Editing a nanobody against a LexA DNA-binding domain protein

The target is the LexA repressor DNA-binding domain-containing protein from Peptoclostridium litorale.

Target sequence: MADDVKEYEITSLESQMLEYIRECQQVYCCSPTQREIGCRVDRCVSIVNRHLKKLENAGILKLRGVRRIEVVSASGDRKIRND

Starting nanobody, numbered sequentially along the chain: QVQLQESGGGLVQAGGSLRLSCKASGIIFSTYLMTWYRQAPGKERELVALINGEGRRLTVDSVKGRFTISRDNVQNTVYLEMNNLKPEDTAVYYCNAFVQSSGEFYWGQGTQVTVSS

Modelled complex:
Amino acid sequence: MADDVKEYEITSLESQMLEYIRECQQVYCCSPTQREIGCRVDRCVSIVNRHLKKLENAGILKLRGVRRIEVVSASGDRKIRND
Amino acid sequence: QVQLQESGGGLVQAGGSLRLSCKASGIIFSTYLMTWYRQAPGKERELVALINGEGRRLTVDSVKGRFTISRDNVQNTVYLEMNNLKPEDTAVYYCNAFVQSSGEFYWGQGTQVTVSS
Repeated sequence: MADDVKEYEITSLESQMLEYIRECQQVYCCSPTQREIGCRVDRCVSIVNRHLKKLENAGILKLRGVRRIEVVSASGDRKIRND
Repeated sequence: QVQLQESGGGLVQAGGSLRLSCKASGIIFSTYLMTWYRQAPGKERELVALINGEGRRLTVDSVKGRFTISRDNVQNTVYLEMNNLKPEDTAVYYCNAFVQSSGEFYWGQGTQVTVSS
């Protein structure tokens, strides 16, 4: 079962990563690659990937591919009705 | 027409408490990721806490156990309860609203929090 009431305690590294992702979305309207995140936070891509997956498991992100790191606002696509 | 208005800031002694509020209008509030940021003089803006529309919350390590984010979807308001305040918490606190479906970001004007020793 998901831990729905538990607040995620974000580490300093993870906060820097998330801030960079949100900055890129605001400024450039796209997400960075995992390698670009690694360059920003001075970590190898495998370390970056591990932390991104922790944030995804916490429901904060969805990892959908290269340059497609989504910051979750709400679940459920109101257009999911497939009309 | 989207407006975010922060309030509740002020001057407080170290060890004290404040509750910040951010009231939103012009959006479907329950679908938005709501975030508190802060920016101290001469420093970059930093993440403090967020709560998404699914109710998932996070807080940064530096405020763990001291700050709590919550939202009231009836009052269209997000809150930041700040306890055991320290001088290093002194900053302008900003509210941000984000929705994935449109990719829209909105910022408030900020509210000053000053913690004296």

All structures and binding outcomes here are computed predictions, with no measurements behind them.

Design 1. Q: In the binder's CDR1, Thr31 only grazes target Ser73 and Ala74. What does T31Q do? A: The edit is predicted to be advantageous and is carried forward. Gln31 grazes the same pair, so its own contacts do not explain the gain. Elsewhere, binder Gln100 adds a hydrogen bond to the backbone of target Val71.

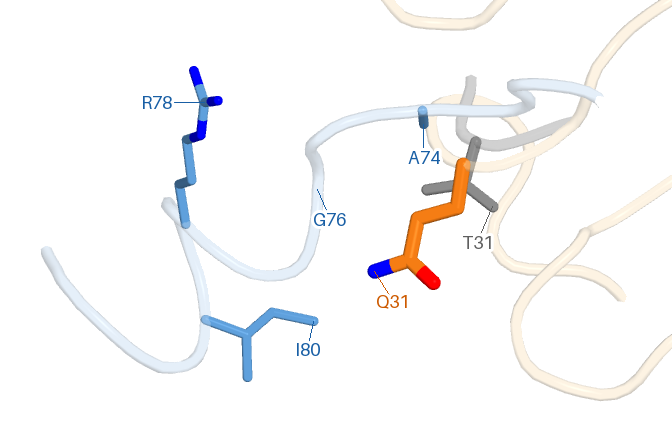
T31Q near target Ala74 and Gly76, with the old side chain gray, the new one orange and target residues blue. Dashes in these pictures mark polar contacts in a single prediction; the text follows the consensus of the predictions, so the two can differ.

Design 2. Q: In CDR3, binder Asn96 hydrogen-bonds to target Arg22, and binder Phe98 rests against target Val71. How do N96G and F98Y fare together? A: The pair is predicted to be severely damaging and is dropped. No reliable binding pose emerges. Glycine cannot supply the side-chain bond to Arg22, a plausible cause, though this design cannot separate the edits.

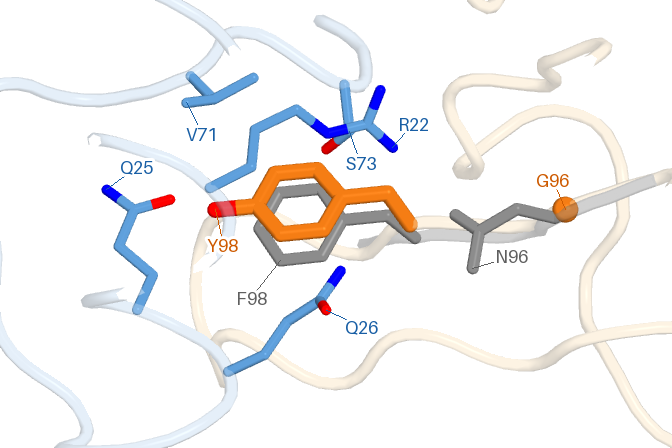
N96G and F98Y overlaid on the earlier pose, near target Arg22, Gln25 and Val71.

Design 3. Q: In CDR2, binder Arg56 lies against target Gly59, and binder Leu58 against target Ile10 and Ile60. What follows from R56N with L58V? A: Predicted to be advantageous, both edits are kept. Asn56 hydrogen-bonds to the backbone of target Lys6, Val58 retains both isoleucines, and binder Leu50 now reaches Ile60. The shorter side chains may let CDR2 settle more snugly, but neither earns the credit alone.

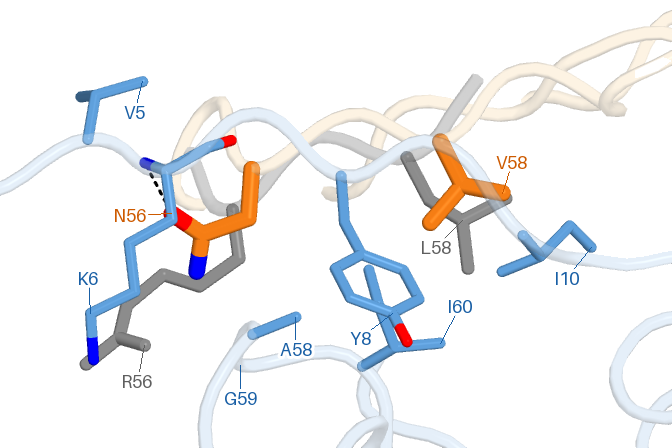
R56N and L58V with target Lys6, Ile10, Gly59 and Ile60.

Design 4. Q: Binder Phe98 touches target Val71, while binder Gly103, also in CDR3, has no consistent partner. What if F98Y is combined with G103Y? A: This combination is predicted to be advantageous and becomes the best design so far. Tyr98 keeps Val71 and hydrogen-bonds to target Gln25, while Tyr103 covers Gln25 and target Cys29. Either the hydroxyl or the added surface could help. The result also points toward N96G as the trouble in design 2.

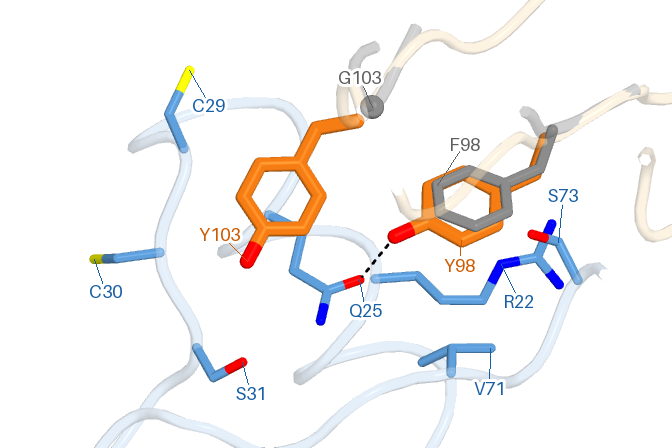
F98Y and G103Y with target Gln25, Cys29 and Val71.

Design 5. Q: Binder Asn52, in CDR2, hydrogen-bonds to the backbone of target Gly59 and touches target Val72 and Ser73. What is the effect of N52T? A: It is predicted to be damaging, so Asn52 stays. Threonine holds only Val72. Its hydroxyl probably cannot reach the backbone that the longer amide does.

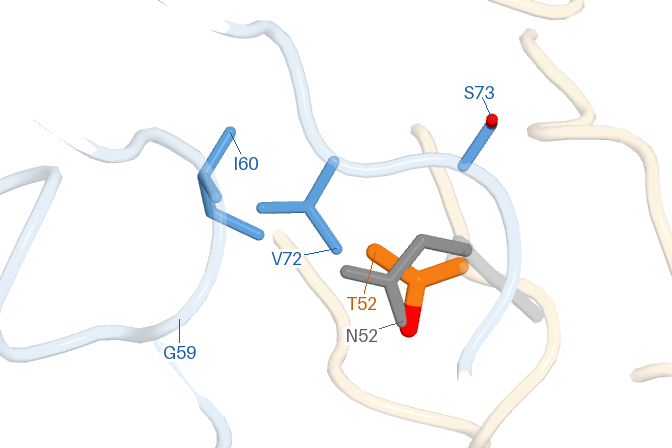
N52T with target Gly59, Val72 and Ser73.

Design 6. Q: Binder Ser101, in CDR3, makes no lasting contact with the target. What happens with S101D? A: The edit is predicted to be tolerated, with no real change, and is not adopted. Asp101 merely brushes target Asp77, probably too lightly for their like charges to matter.

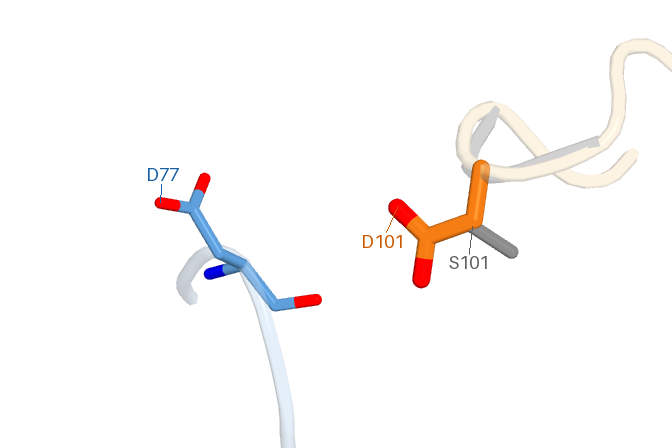
S101D beside target Asp77.

Design 7. Q: Binder Leu50, in CDR2, sits against target Ile60, and binder Tyr98 bonds to target Gln25 and touches target Val71. What comes of L50T with Y98F? A: Together they are predicted to be highly damaging and are discarded. Thr50 loses Ile60, and Phe98 keeps Val71 but has no hydroxyl for Gln25. Either loss could be responsible, and a new salt bridge from binder Arg45 to target Glu19 does not compensate.

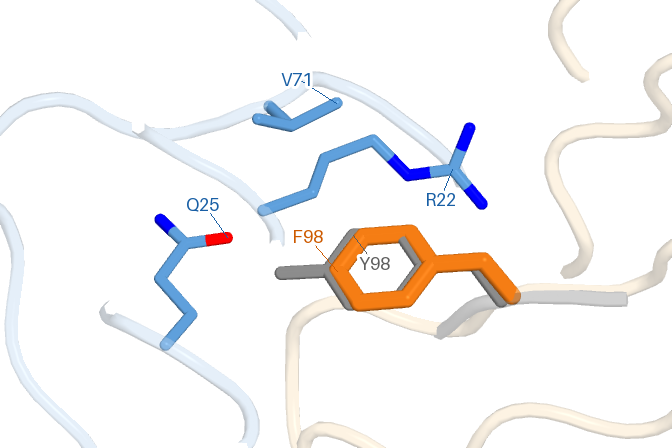
Y98F with target Arg22, Gln25 and Val71.

Design 8. Q: Binder Gln100, in CDR3, contacts target Glu70, Val71 and Ser73, and binder Tyr103 covers target Gln25 and Cys29. How about Q100S with Y103L? A: The pair is predicted to be tolerated, leaving the best design so far in place. Ser100 gives up the Val71 bond but gains hydrogen bonds to Glu70 and Ser73, and Leu103 keeps both of tyrosine's partners. The exchanges may roughly balance.

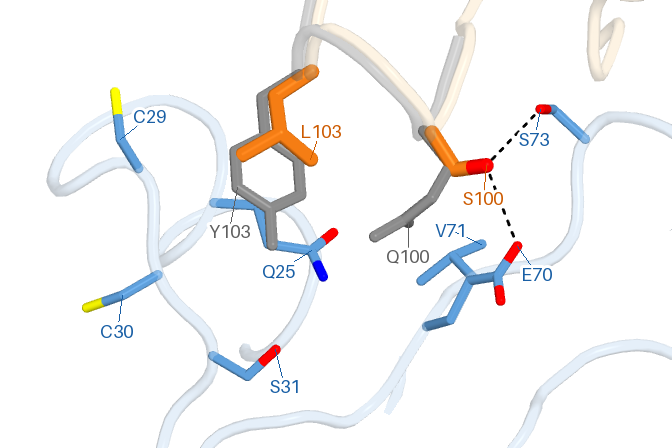
Q100S and Y103L with target Gln25, Cys29, Glu70 and Ser73.

Design 9. Q: Binder Gly53, in CDR2, forms a main-chain hydrogen bond with the backbone of target Ser73. What does G53E do? A: The edit is predicted to be severely damaging and is set aside. The bond disappears, Glu53 only skims target Gly59, and binder Leu33 also loses Ser73. A side chain probably prevents the backbones from approaching closely.

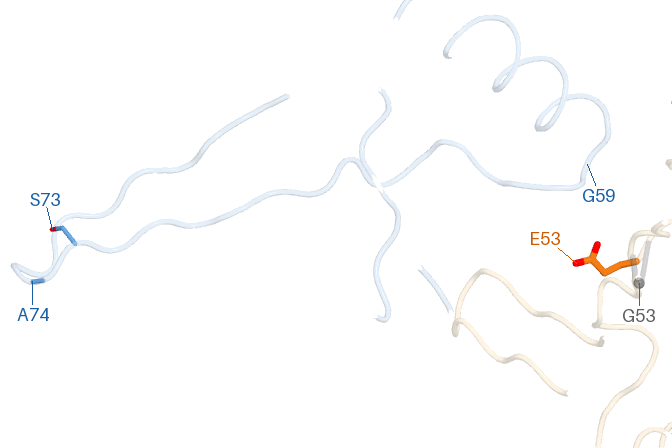
G53E with target Gly59, Ser73 and Ala74.

Design 10. Q: Binder Tyr103 lies on target Gln25 and Cys29. What does the larger ring of Y103W bring? A: Tryptophan is predicted to be tolerated but no better, so tyrosine remains. Trp103 adds target Cys30, while binder Gln100 loses its bond to target Val71. Extra surface here seems to buy little.

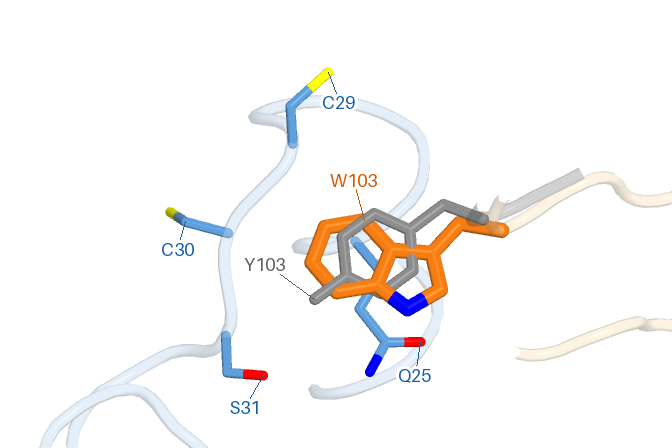
Y103W with target Gln25, Cys29 and Cys30.

Design 11. Q: Binder Phe105, in CDR3, leans on target Arg22 and Gln26. What is the result of F105G? A: Removing the ring is predicted to be advantageous, and Gly105 joins the best design so far. Glycine hardly meets Gln26, but binder Tyr98 trades target Val71 for Arg22, and binder Gln31 gains a backbone hydrogen bond to target Ser73. The freed space may let Tyr98 seat better against the target helix.

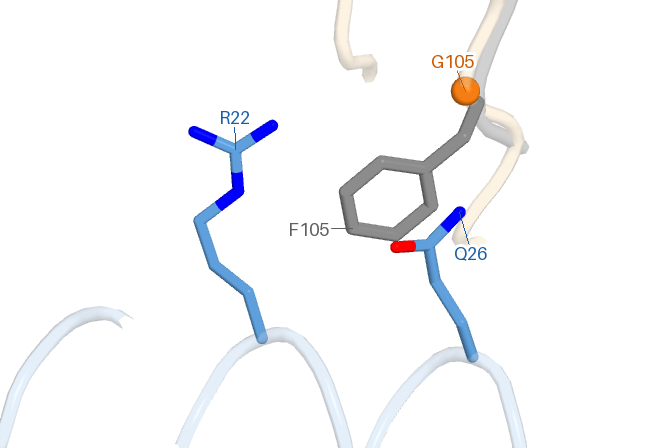
F105G with target Arg22 and Gln26.

Design 12. Q: Binder Gln100 now hydrogen-bonds to target Gln25, Val71 and Ser73 and rests on target Glu70. How does Q100R fare? A: Arginine is predicted to be damaging and is not kept. It forms a salt bridge with Glu70 and retains the backbone bond to Ser73, but loses Gln25 and Val71. An exposed charge pair may be worth less than the bonds a shorter, neutral side chain can make here.

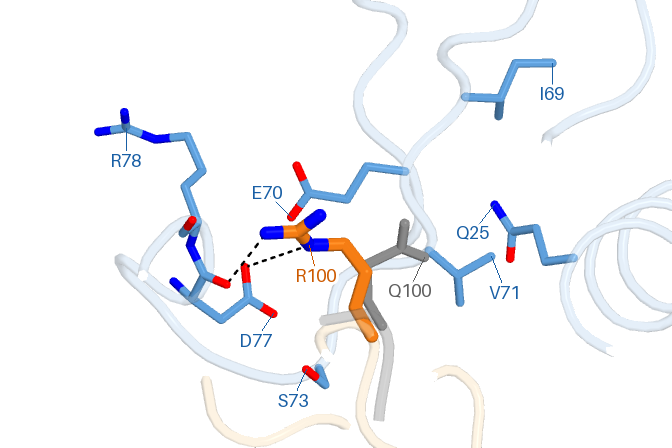
Q100R with target Gln25, Glu70, Val71 and Ser73.

Design 13. Q: Binder Arg57, in CDR2, pairs backbones with target Lys6 and Tyr8 and forms a salt bridge with target Glu7. What changes with R57K? A: The swap is predicted to be tolerated, with no gain, so Arg57 stays. Lysine preserves all these contacts, suggesting that either positive side chain serves.

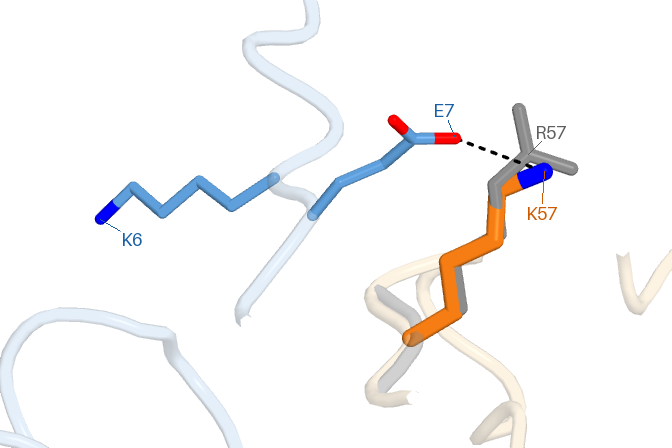
R57K with target Lys6 and Glu7.

Design 14. Q: In CDR2, binder Glu54 touches target Ser75, and binder Gly55 grazes target Val5 and Lys6. What do E54K and G55N do together? A: They are predicted to be tolerated, an even result that is not carried forward. Lys54 adds target Val72 and Asn55 settles on Val5, but Lys54 also nears the positive target Lys62. Repulsion may offset the added contact.

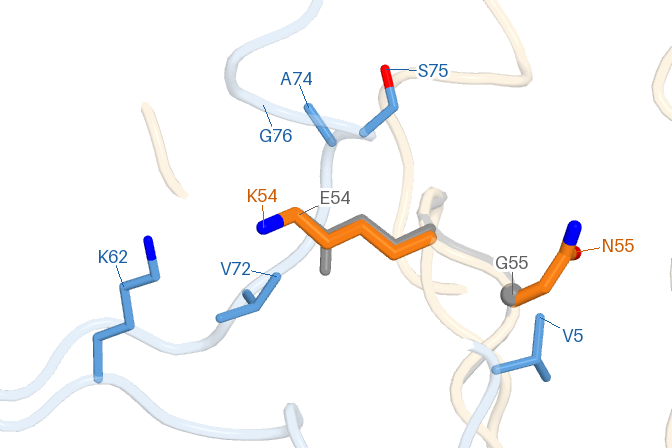
E54K and G55N with target Val5, Lys62, Val72 and Ser75.

Design 15. Q: Binder Gly53 bonds backbone to backbone with target Ser73. What happens with a hydrophobic edit, G53L? A: Leucine is predicted to be highly damaging, and glycine is retained. Leu53 finds no stable partner, binder Gln31 and Leu33 lose Ser73, and binder Asn52 loses its bond to target Gly59. Since glutamate also fares badly, the likely problem is bulk or backbone shape rather than charge.

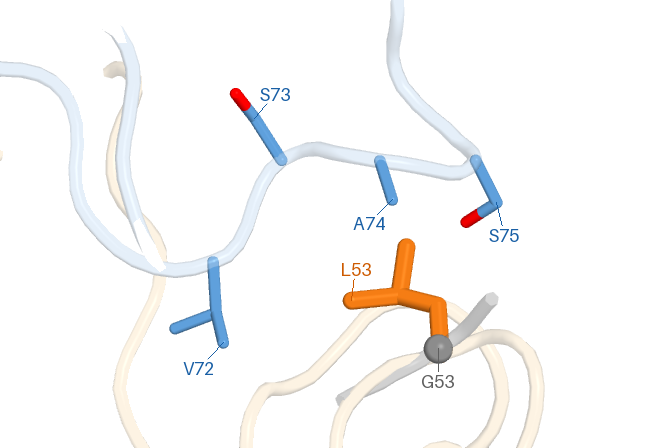
G53L with target Val72, Ser73 and Ala74.

Design 16. Q: Binder Asn52 bonds to target Gly59 and touches target Val72 and Ser73. What follows from N52G? A: This edit is predicted to be severely damaging and is dropped. Gly52 only brushes Ser73, and binder Gln100 loses its bond to that residue too. Threonine, which keeps some contact, costs less in design 5, suggesting that both asparagine's packing and its hydrogen bond matter.

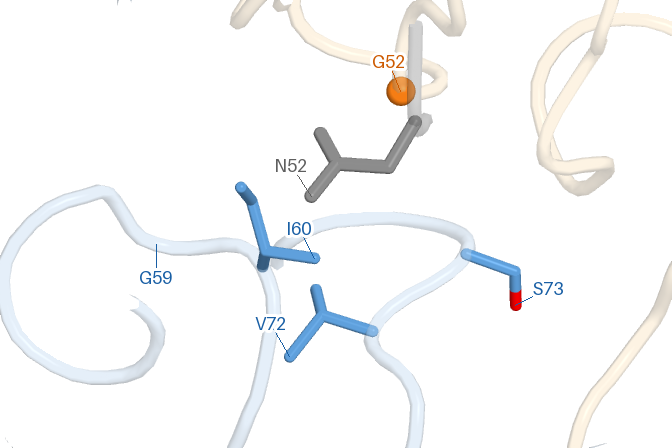
N52G with target Gly59, Val72 and Ser73.

Design 17. Q: Binder Tyr103 spans target Gln25 and Cys29. What does Y103I do? A: Isoleucine is predicted to be damaging, so Tyr103 stays. Ile103 touches Cys29 but misses Gln25. Tyrosine, tryptophan and leucine all reach both, so branching next to the backbone may give the wrong shape.

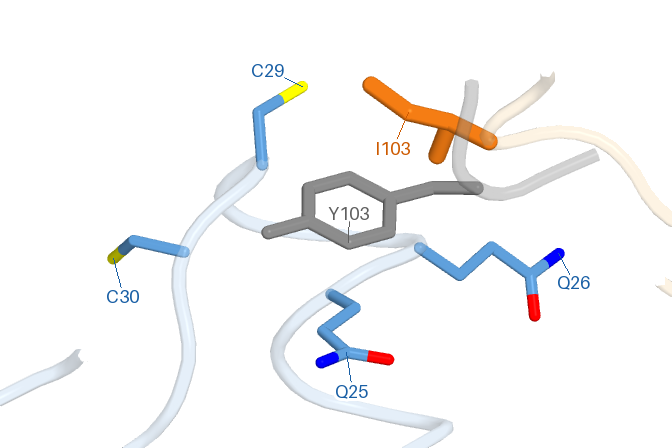
Y103I with target Gln25 and Cys29.

The best design overall is design 11, which carries T31Q, R56N, L58V, F98Y, G103Y and F105G. It is predicted to bind far better than the starting nanobody, with a confidently modelled interface.

Final sequence: QVQLQESGGGLVQAGGSLRLSCKASGIIFSQYLMTWYRQAPGKERELVALINGEGNRVTVDSVKGRFTISRDNVQNTVYLEMNNLKPEDTAVYYCNAYVQSSYEGYWGQGTQVTVSS

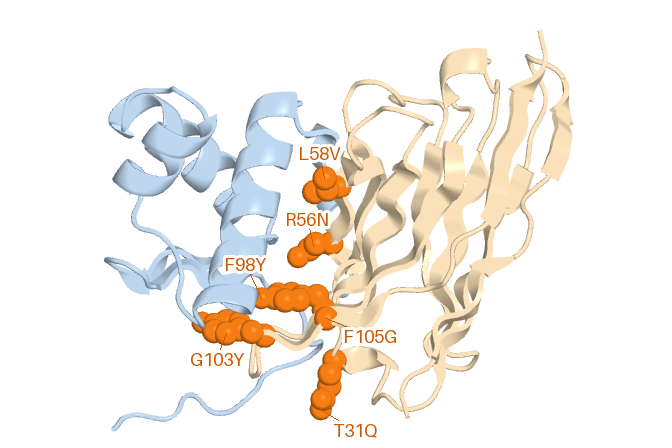
The final complex, with the target pale blue, the binder pale orange and side chains that differ from the start as orange spheres.

The predictions favor a binder that meets this target's exposed backbone closely. Binder Gly53 bonds to target Ser73, and Asn52 beside it reaches target Gly59. Binder Arg57, Thr59 and Asp61 pair with the backbone from target Lys6 to Ile10, with arginine or lysine at 57 facing target Glu7. Hydrophobic binder Leu50 and Val58 cover target Ile60, and Asn56 adds backbone bonds nearby, although these three are only tested in paired edits.

Along the target helix, the favored arrangement has polar binder Thr35, Tyr37 and Asn96 around target Arg22, and binder Tyr98 and Gln100 bonding to target Gln25. Binder position 103 suits a side chain that spans target Gln25 and Cys29, position 105 prefers glycine to phenylalanine, and position 31 prefers glutamine to threonine. The predictions argue against bulk at binder position 53, a shorter residue at 52, arginine at 100, isoleucine at 103 and, less certainly, stripping the side chain from 96.